Engineer: The target is a bacterial putative Se/S carrier protein-like domain-containing protein, possibly just one domain of it.

Target sequence: MPSPFLHEPTCVVILFSIHFVLKAEKLLKKESITHDVIPVPREISSDCGMAVEFLCRDQERVMDLLRSASIHIAGLYRRKGEGGFCLLSISA

Starting nanobody, numbered sequentially along the chain: EVQLVESGGGLVQAGGSLGLSCSASGLTFSTSLMGWYRQAPGKQREFVARIDGDGDPYYADTVKGRFTISRDNAKNTVYLQMNSLKPEDTAVYYCSSVDLRLRQYWGQGTLVTVSS

Co-folded model of the target and the binder:
């Protein structure tokens, strides 16, 4: 499928369960925030699971929405070129 | 084995400045979230500052404008420049790293004492 992100930098948030992934997806859809639900990248975890990817320019808006809905994150990452990641934030 | 070694702590007068450094080994430094925490006697360890692999910093409100975190990926070193120090900044300062798998590592700490 074509990328919904049009080559813009993306961020990936890891949540604590598929339940929270689906809840986050509904919030982002309601707010018309471009996103995708993806398998957790292997660079982040060897376990199977799902994560939410979105445009990094929307990072503050996404984090505010999740916080307001009491959805805690495990980690927030920036996707780098060539399959790499940089860790930006963790749950407090 | 991950090792984080802090240095630069000491005694300084209120209003003064002090620079801390933390040397890291046994980790992939450039992708790790690096940070500083502190613990005053009888208190819980509290967040001071963090800096991601791209050099973007974030500060606790209590230190914003006075402290500057930076990193040198070539030297695997993170720094904390502390200016305008107050007696309430007295604490053991701990270096911290979090890797991509969200494993968190701690240094042994370095004591900073700010006298009035």
């Amino acid at each position: 499928m074509p990328s919904p992100f049009l080559h813009e930098p993306t961020c990936v948030v890891i949540l604590f369960s598929i339940h929270f992934v689906l809840k986050a997806e509904k919030l982002l859809k309601k707010e018309s925030i471009t996103h995708d639900v993806i398998p957790v990248p292997r660079e982040i975890s060897s376990d199977c699971g799902m994560a939410v990817e979105f445009l990094c320019r929307d990072q503050e808006r996404v984090m505010d929405l999740l916080r307001s809905a009491s959805i805690h994150i495990a980690g927030l990452y920036r996707r780098k070129g060539e399959g790499g990641f940089c860790l930006l934030s963790i749950s407090a | 084995e991950v090792q984080l070694v802090e240095s630069g702590g000491g005694l300084v007068q209120a209003g003064g400045s002090l620079g801390l450094s933390c040397s890291a080994s046994g980790l992939t430094f450039s992708t790790s979230l690096m940070g500083w925490y502190r613990q005053a006697p009888g208190k819980q360890r509290e967040f001071v500052a963090r800096i991601d692999g791209d050099g973007d910093p974030y500060y606790a409100d209590t230190v914003k404008g006075r402290f500057t975190i930076s990193r040198d990926n070539a030297k695997n070193t993170v720094y904390l420049q502390m200016n305008s120090l107050k007696p309430e900044d007295t604490a053991v300062y701990y270096c911290s790293s979090v890797d991509l798998r969200l494993r968190q590592y701690w240094g042994q700490g370095t004591l900073v004492t700010v006298s009035s």

Analyst: All structures and binding effects here are computed rather than measured, and could be mistaken.

Engineer: Is L102N, in the binder's CDR3, deleterious to binding?

Analyst: Yes, severely, by prediction. Leu102 rests against the target's Ala74, Gly75 and Leu87, and with asparagine no reliable binding pose emerges. This nonpolar patch probably offers a polar amide little in return for shedding its water.

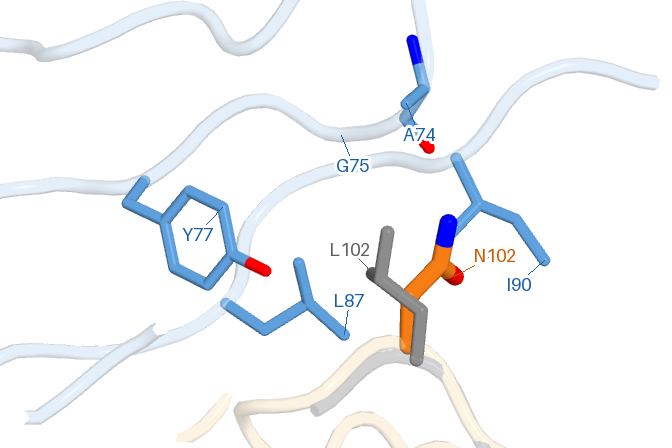
L102N laid onto the earlier design's pose near target Ala74, Gly75 and Leu87, with the old side chain gray, the new one orange and target residues blue. Each close-up shows one of several predicted models, with close polar atoms joined by dashes; the text counts only contacts that most of the models share.

Engineer: With L100R, also in CDR3, is binding tightened or loosened?

Analyst: Greatly loosened, the prediction suggests. Leu100 lies against the target's Tyr77, Phe85 and Cys86, and hydrogen-bonds to Tyr77 through its own backbone. The arginine variant has no dependable placement, perhaps because a long, charged side chain suits these aromatic neighbours less well.

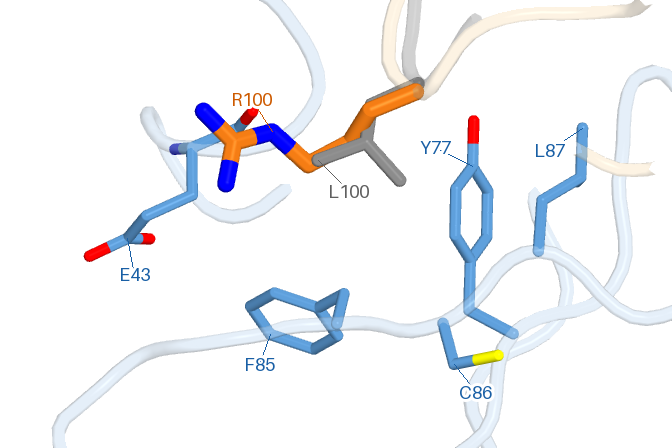
L100R near target Tyr77, Phe85 and Cys86.

Engineer: How does L33V, in CDR1, fare against the current lead?

Analyst: It is predicted to fare far worse. Leu33 covers the target's strand at Leu87, Leu88 and Ser89. Valine is also nonpolar, but shorter and branched close to the backbone, so it may not reach. Its complex is too uncertain to confirm that.

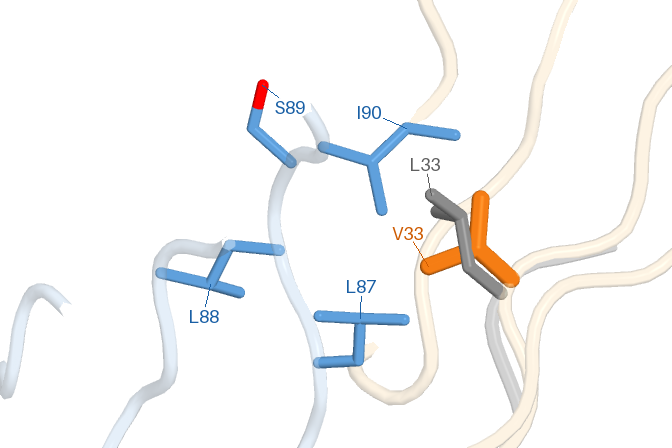
L33V near target Leu87, Leu88 and Ser89.

Engineer: Up, down or flat: binding after L100T?

Analyst: Sharply down, as modelled, and without a trustworthy pose. Threonine is smaller and more polar than leucine. Together with the arginine result, this suggests that the target's Tyr77 and Phe85 favor a sizeable nonpolar partner.

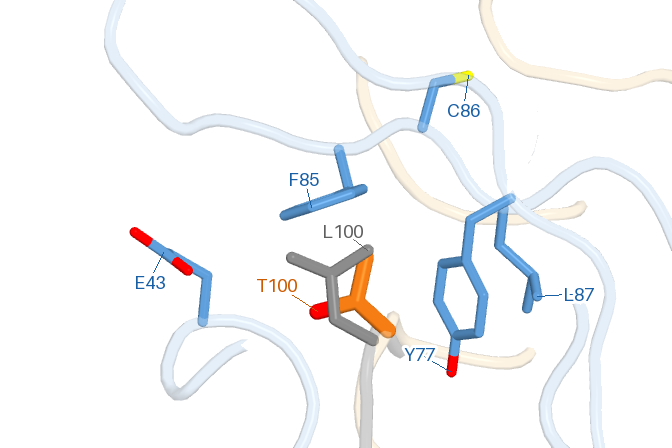
L100T near target Tyr77, Phe85 and Cys86.

Engineer: Does R101Q, in CDR3, harm binding?

Analyst: No, it is predicted to be about neutral. Arg101 hydrogen-bonds to the target's backbone at Arg42 and Ile44, and leans on Ile44 and Ser45. Glutamine instead bonds to the backbone of Glu43 in the same loop, so the positive charge seems dispensable.

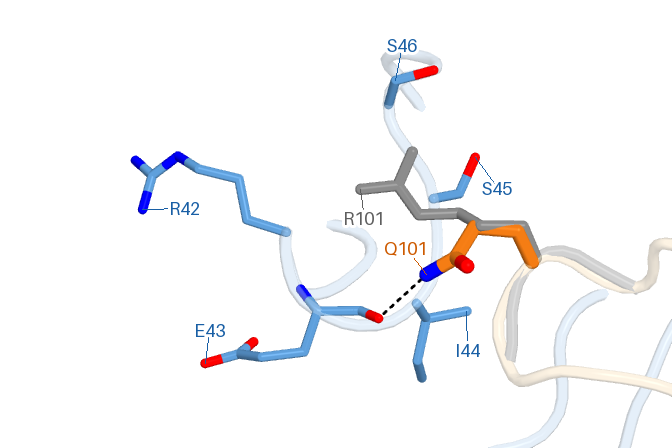
R101Q beside the target loop from Arg42 to Ser46.

Engineer: Does D99A, in the same CDR, tighten or loosen binding?

Analyst: Seemingly neither, going by the prediction. Asp99 only grazes the target's Leu87, as does alanine, so removing the carboxylate changes little at the interface. The starting design remains the current lead.

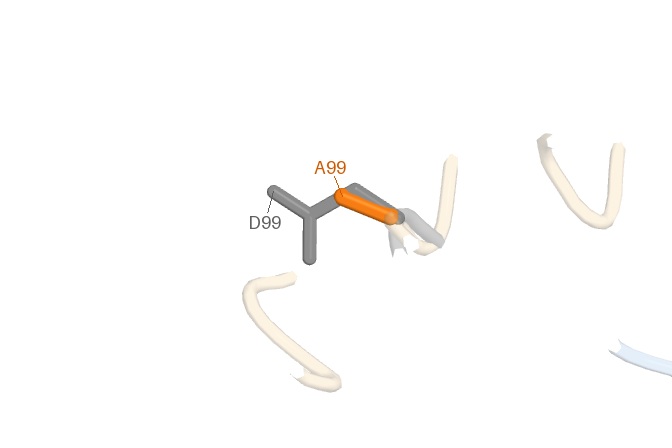
D99A, with no target residue close enough to be drawn.

Engineer: How does R101F compare with the current lead?

Analyst: It fares better in the prediction and becomes the current lead. Phenylalanine gives up arginine's hydrogen bonds but stays against the target's Ile44 and Ser45. A ring may cover that surface well while being easier to strip of water than a charged group.

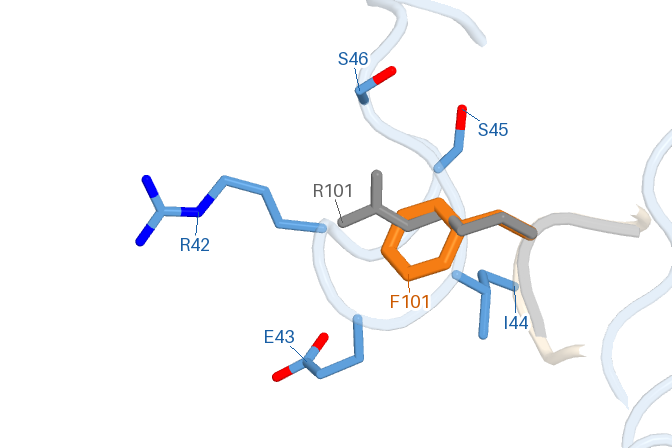
R101F near target Arg42, Ile44 and Ser45.

Engineer: Add L33F to that: up, down or flat?

Analyst: Predicted binding is far down. In the current lead, Leu33 touches the target from Leu87 through Ile90, whereas phenylalanine yields no credible arrangement. The site may be selective about shape as well as greasiness.

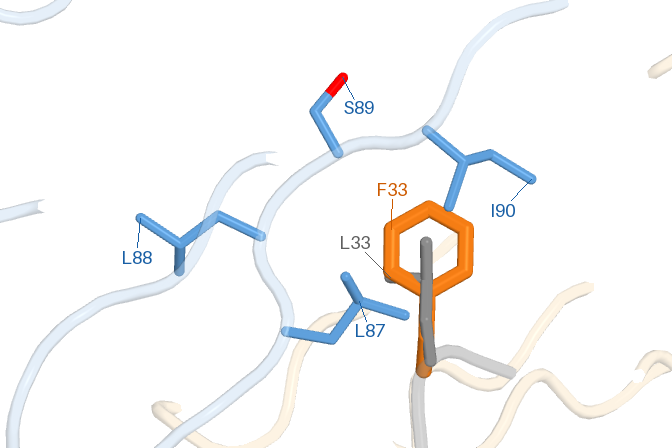
L33F near target Leu87 through Ile90.

Engineer: Is F101Y detrimental to binding?

Analyst: No, it is computed to be roughly neutral. Tyrosine adds a hydrogen bond to the target's Arg42 backbone and keeps the Ser45 contact, but lies against Glu43 instead of Ile44. The gains and losses may cancel, and Phe101 stays.

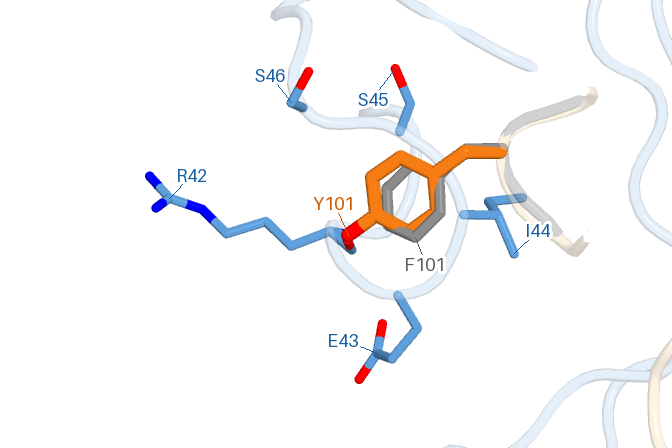
F101Y near target Arg42, Glu43, Ile44 and Ser45.

Engineer: With D52E, in CDR2, is binding tighter or looser?

Analyst: Much looser, by the look of the model. In the current lead, Asp52 sits against the target's Cys86 and Leu88. Glutamate keeps Leu88, loses Cys86 and forms a salt bridge with Arg78. These contacts don't explain so large a drop, though the extra length may fit poorly.

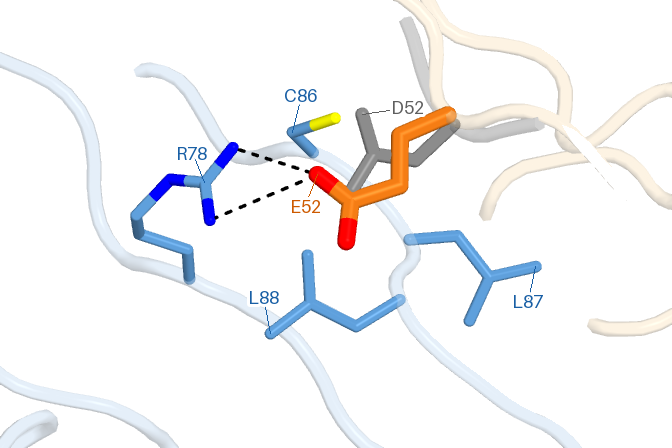
D52E near target Arg78, Cys86 and Leu88.

Engineer: And how does D52N fare?

Analyst: Better, as predicted, so it joins Phe101 in the current lead. Asparagine also leaves Cys86, but stays against the target's Leu88 and hydrogen-bonds to its backbone. The amide is aspartate's size and can donate a hydrogen bond, which plausibly suits this strand.

Elsewhere, the binder's Leu100 gains contact with Leu87, while Leu33 loses Leu88. The variant improves despite also losing the salt bridges from binder Asp54 to target Lys80 and from binder Asp56 to target Arg78.

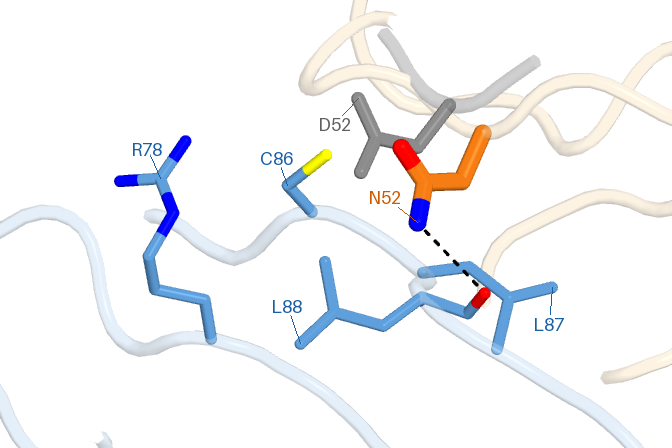
D52N near target Arg78, Cys86 and Leu88.

Engineer: Binding after T31L, in CDR1: up, down or flat?

Analyst: Down, in the prediction. Thr31 makes a backbone-to-backbone hydrogen bond with the target's Leu87. Leucine preserves it and adds contact with Cys86, so the contacts don't account for the decline. Possibly threonine better supports the loop's shape.

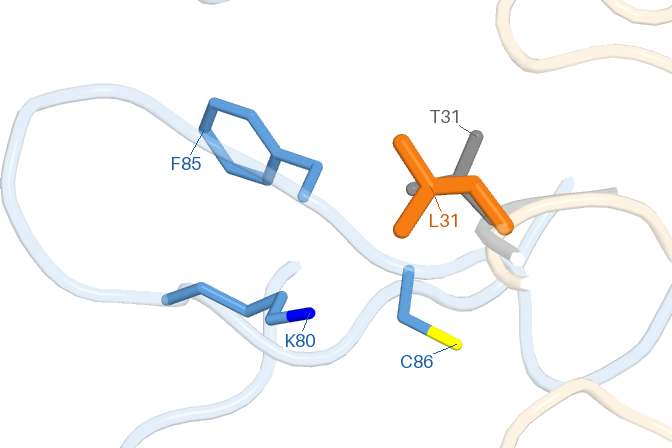
T31L near target Lys80, Phe85 and Cys86.

Engineer: Is V98W, in CDR3, deleterious?

Analyst: No, it is expected to be about neutral. Val98 meets the target's Leu87 and Ile90, while tryptophan retains only Ile90, and the binder's Leu100 loses Cys86 and Leu87. The large ring may compensate for what it displaces, but Val98 stays.

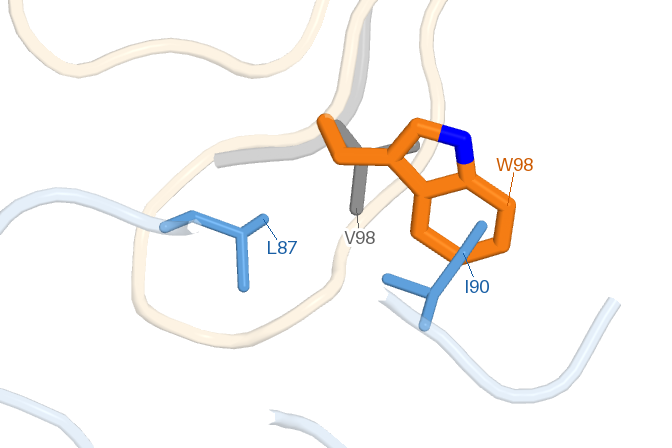
V98W near target Leu87 and Ile90.

Engineer: Does D54Y, in CDR2, tighten or loosen binding?

Analyst: It tightens it, according to the model, and is carried forward with Asn52 and Phe101. Asp54 forms a salt bridge with the target's Arg78, whereas tyrosine lies against Arg78, Cys86 and Leu88. Aromatic rings pair well with arginine, and covering the nonpolar neighbours probably repays the lost charge pairing.

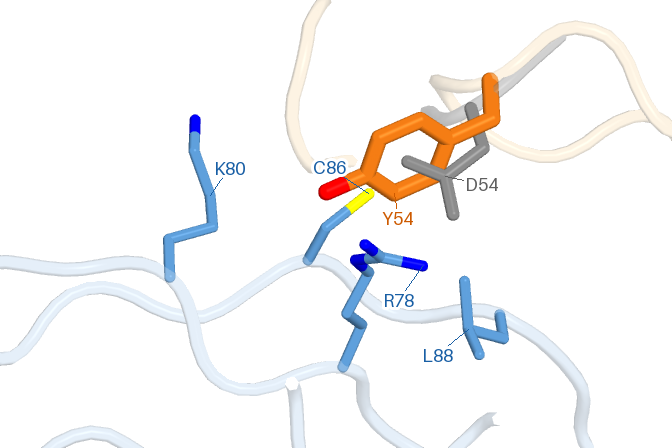
D54Y near target Arg78, Cys86 and Leu88.

Engineer: How does L33W fare against this lead?

Analyst: Far worse, by prediction. Leu33 now nestles against the target's Leu87, Ser89 and Ile90, and the tryptophan variant cannot be placed with any assurance. Its double ring is probably too bulky here.

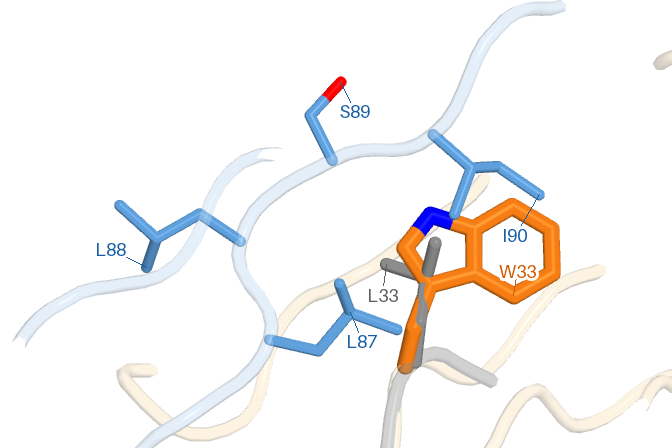
L33W near target Leu87, Ser89 and Ile90.

Engineer: And L33F, now alongside Asn52 and Tyr54: up, down or flat?

Analyst: Steeply down again, as computed. This time there is a pose, with phenylalanine touching the target's Leu87, Leu88 and Ser89 but not Ile90. The binder's Thr31 loses its backbone hydrogen bond to Leu87, and Leu100 loses contact with that residue too. The ring seems to disturb how the surrounding loops sit on the strand.

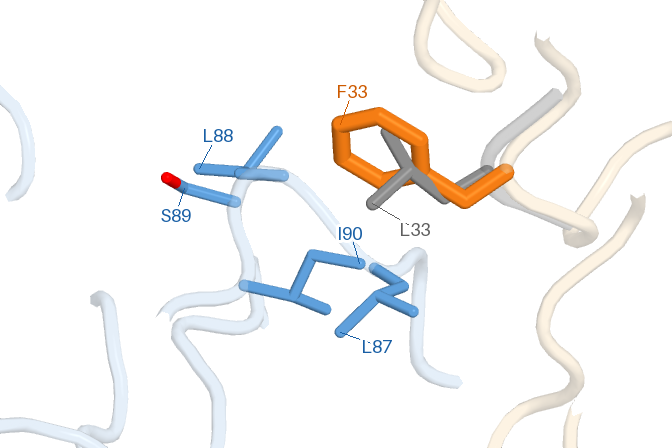
L33F near target Leu87, Leu88, Ser89 and Ile90.

Engineer: Which design comes out best overall?

Analyst: The one with D52N+D54Y+R101F. It is predicted to bind far better than the start, with a confidently modelled interface.

Its sequence is: EVQLVESGGGLVQAGGSLGLSCSASGLTFSTSLMGWYRQAPGKQREFVARINGYGDPYYADTVKGRFTISRDNAKNTVYLQMNSLKPEDTAVYYCSSVDLFLRQYWGQGTLVTVSS

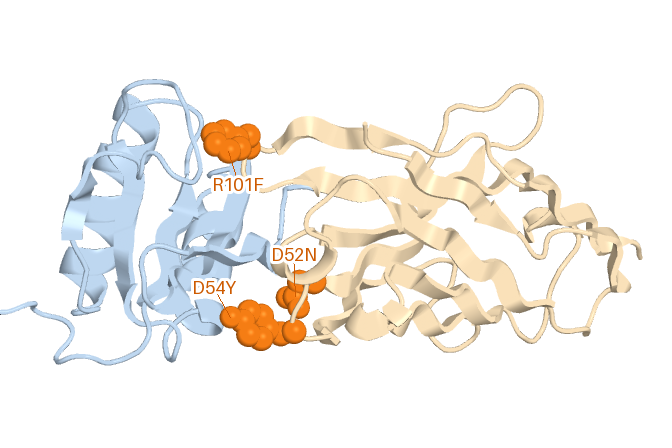
The whole final complex, with the target pale blue, the binder pale orange and the side chains that differ from the start as orange spheres.

Engineer: So what does this target want from a binder?

Analyst: The predictions favor a close, largely nonpolar fit around the target's strand from Phe85 to Ser89. The binder's Leu33, Leu100 and Leu102 all meet target Leu87, with Leu100 extending to Tyr77 and Phe85, and Leu102 to Ala74 and Gly75. Hydrogen bonds complete the fit, from binder Thr31 to target Leu87, Asn52 to Leu88, Leu100 to Tyr77, and Arg50 to Ser89 and Ile90.

They also favor a short, neutral amide at binder position 52, tyrosine at 54 against the target's Arg78, and phenylalanine or tyrosine at 101 beside the loop around Ile44. Position 98 accepts valine or tryptophan, and 99 tolerates alanine.

They argue against smaller or aromatic replacements at 33, polar or charged ones at 100 and 102, leucine at 31 and glutamate at 52. An added salt bridge or contact does not by itself mean better predicted binding.